# Recognition of a barstar family protein by a minibinder

A binder at this site must handle several kinds of chemistry side by side. The target, a barstar family protein from an unclassified Lewinella, presents aromatic side chains, an exposed stretch of backbone and a helix bearing aspartates. Covering nonpolar surface is generally favorable, but taking water away from a carboxylate or a peptide group is costly unless a new partner replaces it.

All structures and binding effects described here are predicted by computation and have not been measured in a laboratory.

Target sequence: MRTIELDGTAFDDLEGFYNEVERKLTSGLDWRVGHNLDAFNDILYGGFGVHEPHEAVNLIWRHSGRSQQVLGWPETEKYWATKVRTFHPNNRHIALARLESAKRQDGPTLYEMLCSIIREHPSLTLMEE

Starting binder, 63 residues: MISREQAEEVAAIIRERAEERAAEAGAELDFEVEYDPETGIAVVYYAFFVDGEPIGYFEIRFE

The two are predicted to dock like this:
């Protein structure tokens, strides 16, 4: 069993979170994984970072209360506002709806979305500290 | 910059996971790898389909 720590004091936004993932989960690579949620999901599977697929991992999110704040509603609005600009025109209404929900503080924050992604991996145990 | 060999290794791992996800969802998998040797950039695209209807599209870039 391996323990990997995400340091919630090391980032203040989603891009900073991706950089922390690189430092802790894919350190040692001489190439980089793109910064998006699909890439994060595949990094969590393992095999090209610090852990192997199906390896039991304790993932400790230190200072997760701080991360809840910095990846809270303002950053969630920013995320969906970007998706409104980048989604195919036929799908922009989905991003618009999510953006409006975030402005009302309704639905999941980015922090909650990231935790949900982690929890989809049965070999990972997320510990919010 | 990723090498062609590294891109093939990573794509195989992603495909393995995508195949597991497709089986769990009862879906068909469409999987494609693009590699540009001049830039050293690879992109993996995959999608899940149920009865011909897409239920997810994914894109992962390596550089």
């Amino acid at each position: 069993m391996r323990t990997i720590e995400l340091d919630g004091t090391a980032f203040d936004d989603l891009e900073g979170f991706y950089n922390e993932v690189e430092r802790k989960l894919t350190s040692g690579l001489d190439w980089r994984v793109g910064h998006n949620l699909d890439a994060f999901n595949d990094i969590l599977y393992g095999g090209f970072g610090v852990h192997e697929p199906h390896e039991a991992v304790n993932l400790i999110w230190r200072h997760s209360g701080r991360s809840q704040q910095v990846l809270g509603w303002p950053e969630t609005e920013k995320y969906w506002a970007t998706k409104v600009r980048t989604f195919h025109p036929n799908n922009r209404h989905i991003a618009l709806a999510r953006l409006e929900s975030a402005k009302r503080q309704d639905g999941p924050t980015l922090y909650e979305m990231l935790c949900s992604i982690i929890r989809e991996h049965p070999s990972l145990t997320l510990m919010e500290e | 910059m990723i090498s062609r060999e590294q891109a093939e290794e990573v794509a195989a791992i992603i495909r393995e996971r995508a195949e597991e996800r497709a089986a769990e969802a009862g879906a068909e998998l469409d999987f494609e790898v693009e590699y540009d040797p001049e830039t050293g950039i690879a992109v993996v695209y995959y999608a899940f389909f149920v009865d011909g209807e897409p239920i997810g599209y994914f894109e992962i870039r390596f550089e």

The binder's first helix lays I2, V10 and I13 across a patch formed by target W31, Y45, G47 and F48, while binder I14 meets target D42 and binder R17 meets target Y45. Its third strand hydrogen-bonds through its backbone to target R32, G34 and N36. This design is the current lead at the outset.

## Trial 1: I60L

With I60L, predicted binding is weaker. Binder I60, on the third strand, rests against target D38 and A39. Leucine is the same size but branches farther from the backbone, so it may fit less well or support the strand less. The variant cannot be placed reliably on the target, and isoleucine stays.

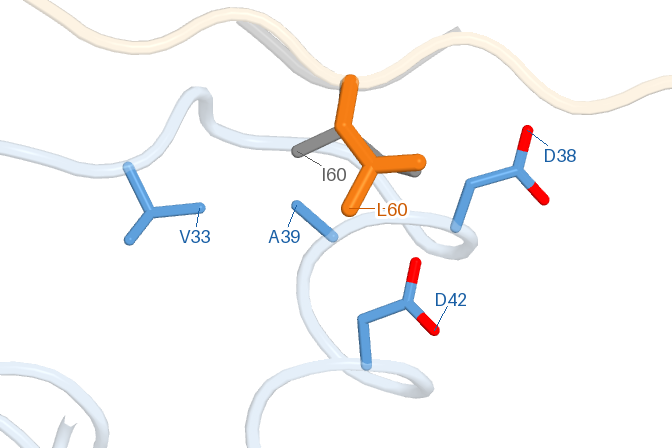
I60L is shown with the old side chain in gray, the new one in orange, and target V33, D38, A39 and D42 in blue. The close-ups each come from a single predicted structure, whose polar contacts are dashed; only those that persist from model to model count as bonds in the text.

## Trial 2: F58Q

F58Q makes predicted binding weaker and is dropped. The binder's phenylalanine, on the same strand, lies against target D38. Glutamine exchanges that ring for a flexible amide, which may pay for leaving water without finding a partner, although its contacts are uncertain.

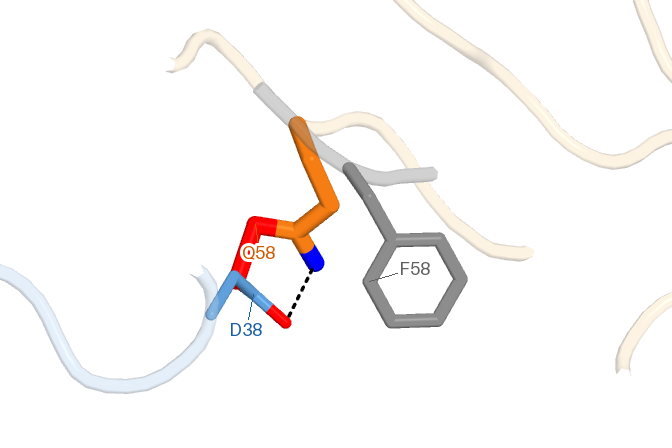
F58Q is shown beside target D38.

## Trial 3: V10M

Predicted binding is much weaker after V10M. From the first helix, binder V10 touches target W31 and F48. Methionine is also nonpolar, but its longer chain may need more room than these rings leave. No dependable complex emerges to confirm this, and valine is kept.

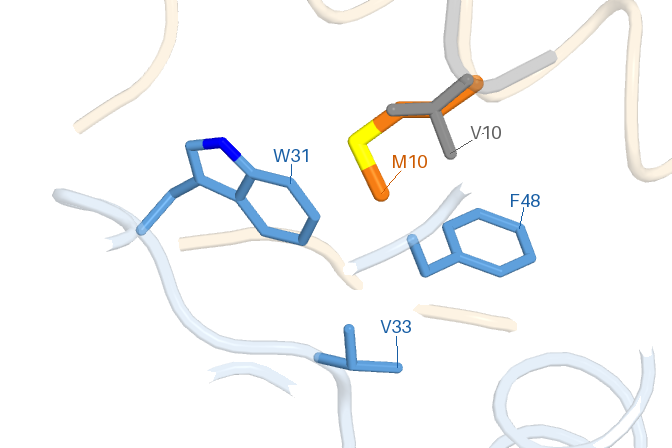
V10M appears among target W31, V33 and F48.

## Trial 4: V10I, I14Y and F58G

Together, V10I, I14Y and F58G give much weaker predicted binding, and none is adopted. In the current lead, binder V10 contacts target W31 and F48, binder I14 contacts target D42, and binder F58 contacts target D38. The edits enlarge both helix residues and remove the strand's ring. Crowding under the helix is plausible, but the new arrangement is unresolved and no single edit can be blamed.

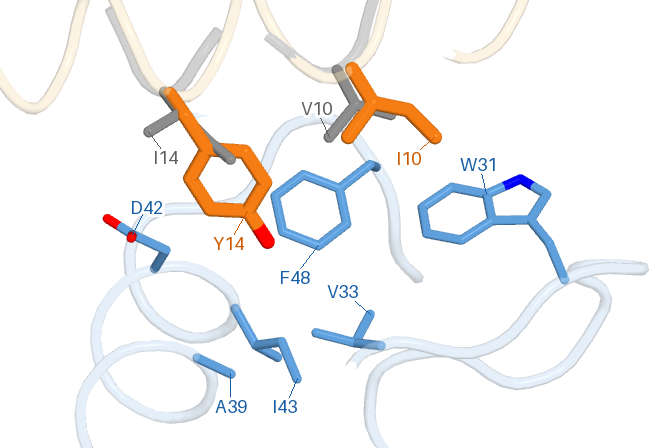
I14Y and V10I are laid onto the earlier design's pose, near target W31, V33, D42 and F48.

## Trial 5: R17P

R17P leaves predicted binding weaker, so arginine remains. Binder R17 lies along the ring of target Y45. Proline has little reach and lacks the backbone NH that a helix uses for hydrogen bonding. Either could matter, and the modelled complex is too uncertain to separate them.

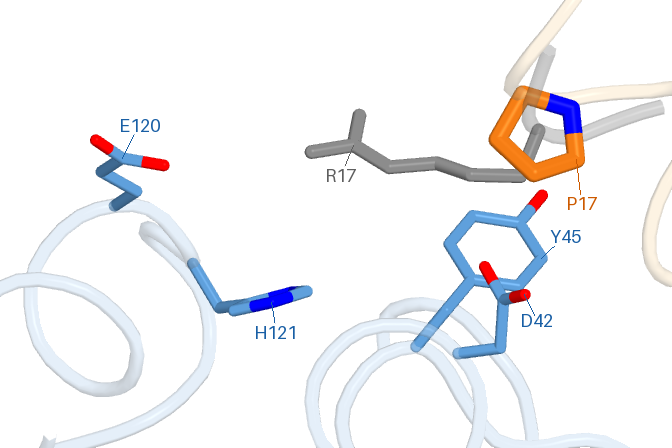
R17P is drawn with target D42, Y45, E120 and H121.

## Trial 6: I13L

With I13L, predicted binding is stronger, and this variant becomes the current lead. Binder I13 touches target Y45, G47 and F48, whereas leucine here touches only G47. A helical turn away, however, binder R17 gains a salt bridge to target D42 and hydrogen bonds to the backbone of target D42 and G46. Moving a methyl branch may let the helix settle so that its neighbor reaches these polar partners.

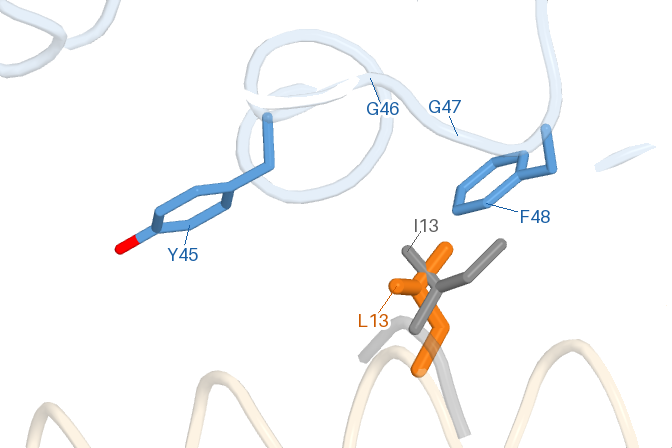
I13L is shown against target Y45, G46, G47 and F48.

## Trial 7: I2D, L13F and E63D

The combination of I2D, L13F and E63D makes predicted binding far weaker and is discarded. Beforehand, binder I2 leans on target W31, binder L13 meets target G47, and binder E63 pairs with the backbone of target R32. The edits put charge at a nonpolar contact, add bulk near a target loop and shorten the terminal acid. Any could contribute, and the variant has no trustworthy placement.

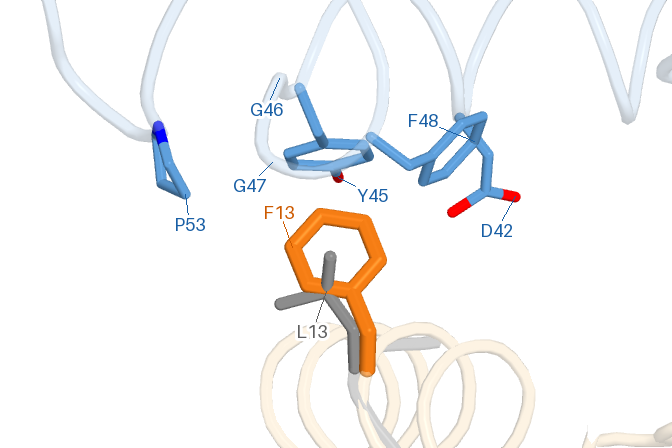
L13F is superimposed on the earlier design's pose, with target Y45, G46, G47 and F48 nearby.

## Trial 8: F62Y

F62Y yields much weaker predicted binding. Binder F62, near the end of the third strand, nestles against target W31 and V33. Tyrosine adds only a hydroxyl, which may be cramped or poorly solvated in this nonpolar setting, though its position cannot be established. The current lead keeps phenylalanine.

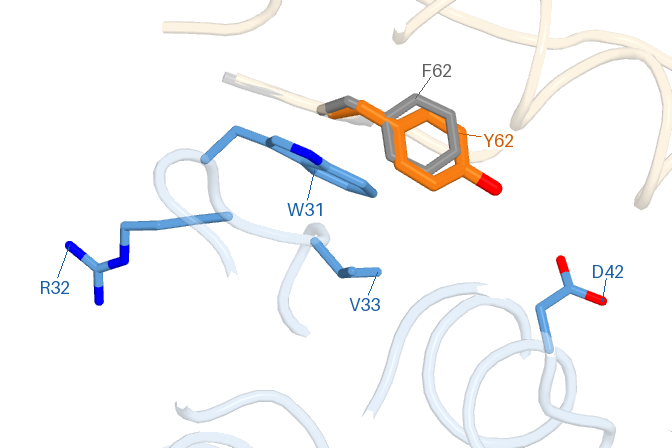
F62Y is shown with target W31, R32, V33 and D42.

## Trial 9: E63K

Predicted binding becomes far weaker with E63K, which is not retained. The binder's last residue, E63, forms a backbone hydrogen bond with target R32. Lysine could in principle make the same bond, but it brings a positive charge near an arginine. Losing a favorable charge match is a reasonable inference, with no reliable structure to check it against.

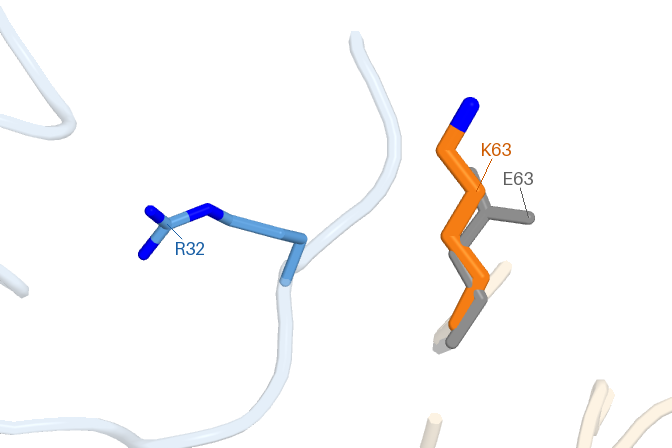
E63K appears next to target R32.

## Trial 10: R21Y

After R21Y, predicted binding is much weaker, and the current lead stands. Binder R21, on the first helix, only grazes target N41 and Y45, and where the tyrosine would sit is unclear. Such light contact does not explain so large a loss.

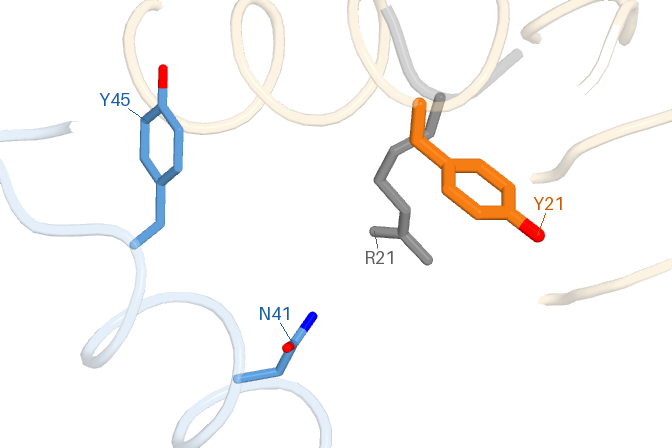
R21Y is drawn beside target N41 and Y45.

## Trial 11: E63I

E63I gives far weaker predicted binding and is set aside. Isoleucine preserves the backbone hydrogen bond to target R32, yet binder F62 loses contact with target V33, and binder R17 loses its salt bridge to target D42. Taken with E63K, this suggests that the glutamate side chain helps position the binder, perhaps through its charge.

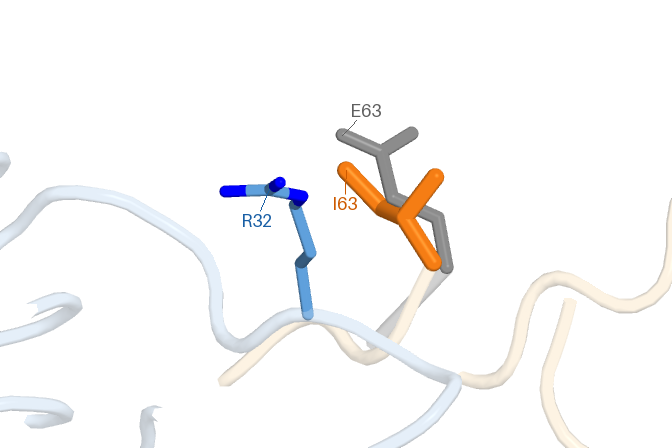
E63I is shown with target R32.

## Trial 12: F62I

Much weaker predicted binding follows F62I, so phenylalanine again stays. The edit removes the binder's ring from target W31 and V33, and the replacement contacts cannot be assigned. Since tyrosine also fares poorly, this spot appears to prefer a side chain that is both aromatic and wholly nonpolar.

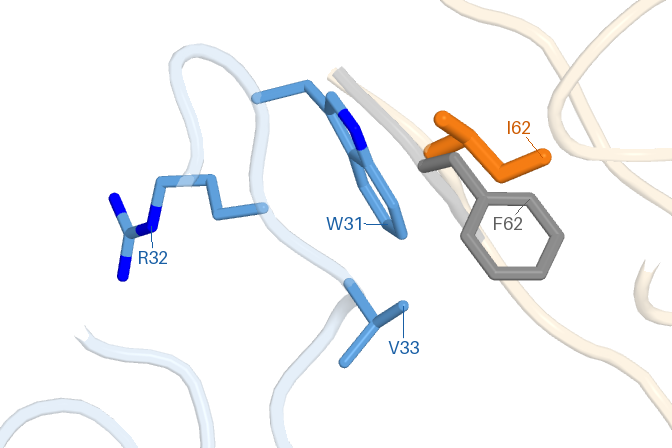
F62I is seen alongside target W31, R32 and V33.

## Trial 13: Q6R, Y57I and F58G

Together, Q6R, Y57I and F58G give stronger predicted binding, and all pass into the current lead. On the helix, binder Q6 hydrogen-bonds to target D30; arginine makes this a salt bridge and also lies against target W31. On the strand, binder Y57 touches target H88 and hydrogen-bonds to target N90, while its isoleucine replacement only brushes target D38 and N91. Binder G58 retains little of the former contact with target D38.

Arginine suits an acid next to an aromatic ring, and smaller strand residues may ease the approach, but the edits are not tested separately. The ring at binder position 58 is evidently dispensable in this combination.

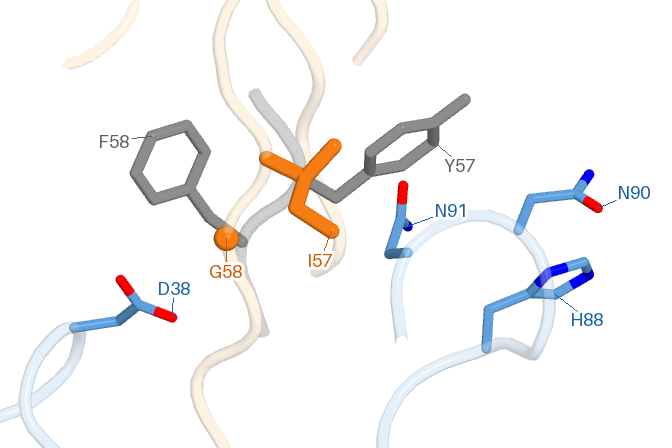
Y57I and F58G are shown with target D38, H88, N90 and N91.

## Trial 14: R17V

R17V makes predicted binding far weaker and is rejected. Binder R17 pairs with the charge of target D42, hydrogen-bonds to the backbone of target D42 and G46, and covers part of target Y45. The variant's placement is doubtful, but valine, like proline, is short and has no side-chain donor, so it probably leaves those polar groups unpartnered.

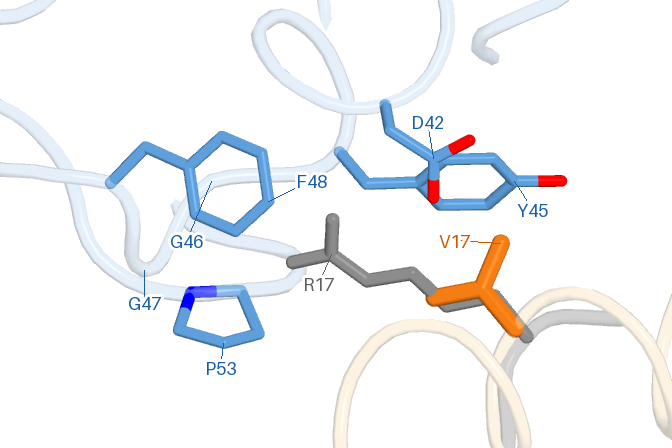
R17V is laid onto the earlier design's pose, near target D42, Y45 and G46.

## Trial 15: R61Y

Predicted binding is much weaker with R61Y, and arginine is retained. Either residue at this binder strand position makes the backbone hydrogen bond to target G34. Elsewhere, binder E20 gains a hydrogen bond to target Y45, while binder I14 loses contact with target D42. That shift, or the removal of positive charge near an acidic site, may matter, but the contacts do not clearly account for the size of the loss.

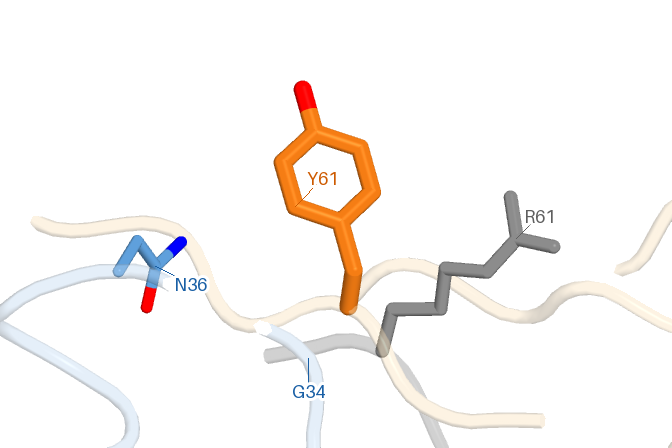
R61Y appears beside target G34 and N36.

## Trial 16: R17H

Predicted binding is much stronger with R17H, which joins the current lead. Arginine's salt bridge and its bonds to the target backbone disappear. Histidine instead fits against target N41, D42 and Y45 and hydrogen-bonds to D42. Binder L13 and E20 both gain contact with target Y45, E20 with a hydrogen bond, while binder V10 loses touch with target F48.

A compact polar ring may satisfy the aspartate while letting the helix close around the tyrosine. Neither proline nor valine offers that pairing of flat surface and hydrogen bonding.

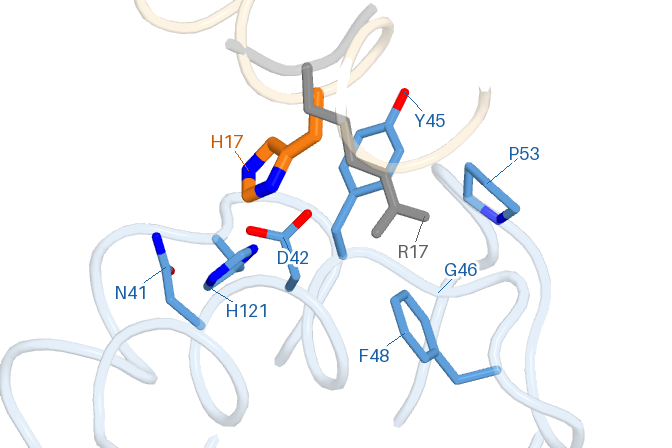
R17H is shown among target N41, D42, Y45 and G46.

## The final design

The best design is that of trial 16, carrying Q6R, I13L, R17H, Y57I and F58G. Its predicted binding is much stronger than that of the starting binder, and its interface is modelled with confidence.

Final sequence: MISRERAEEVAALIREHAEERAAEAGAELDFEVEYDPETGIAVVYYAFFVDGEPIGIGEIRFE

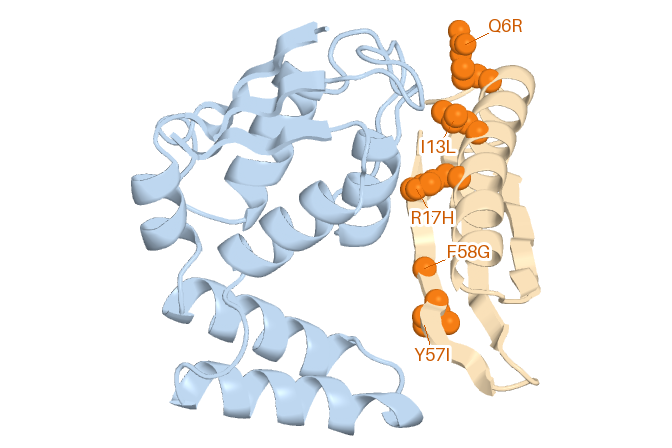
The whole final complex shows the target in pale blue and the binder in pale orange, with side chains that differ from the start as orange spheres.

## What this target wants from a binder

Along the binder's first helix, the predictions favor moderately sized nonpolar side chains: I2 and V10 against target W31, L13 against target Y45, G47 and F48, and I14 against target D42. Polar partners complete this face. Histidine is the best residue tried at binder position 17, hydrogen-bonding to target D42, and binder E20 bonds to target Y45 and H54. Binder R6, favored as part of a group of edits, also covers target W31, though its salt bridge to target D30 is absent from the final model.

On the binder's third strand and terminus, the predictions favor backbone hydrogen bonds from E59, R61 and E63 to the target stretch between R32 and D38. They also favor isoleucine at binder position 60, over target D38, A39 and D42, and phenylalanine at 62, against target W31.

The binder changes they disfavor are methionine at 10, proline or valine at 17, glutamine at 58, leucine at 60, and a hydroxylated or nonaromatic replacement at 62. They also argue for keeping binder R21, R61 and E63, where every replacement tried makes predicted binding much weaker even though the visible contacts are slight or run through the backbone.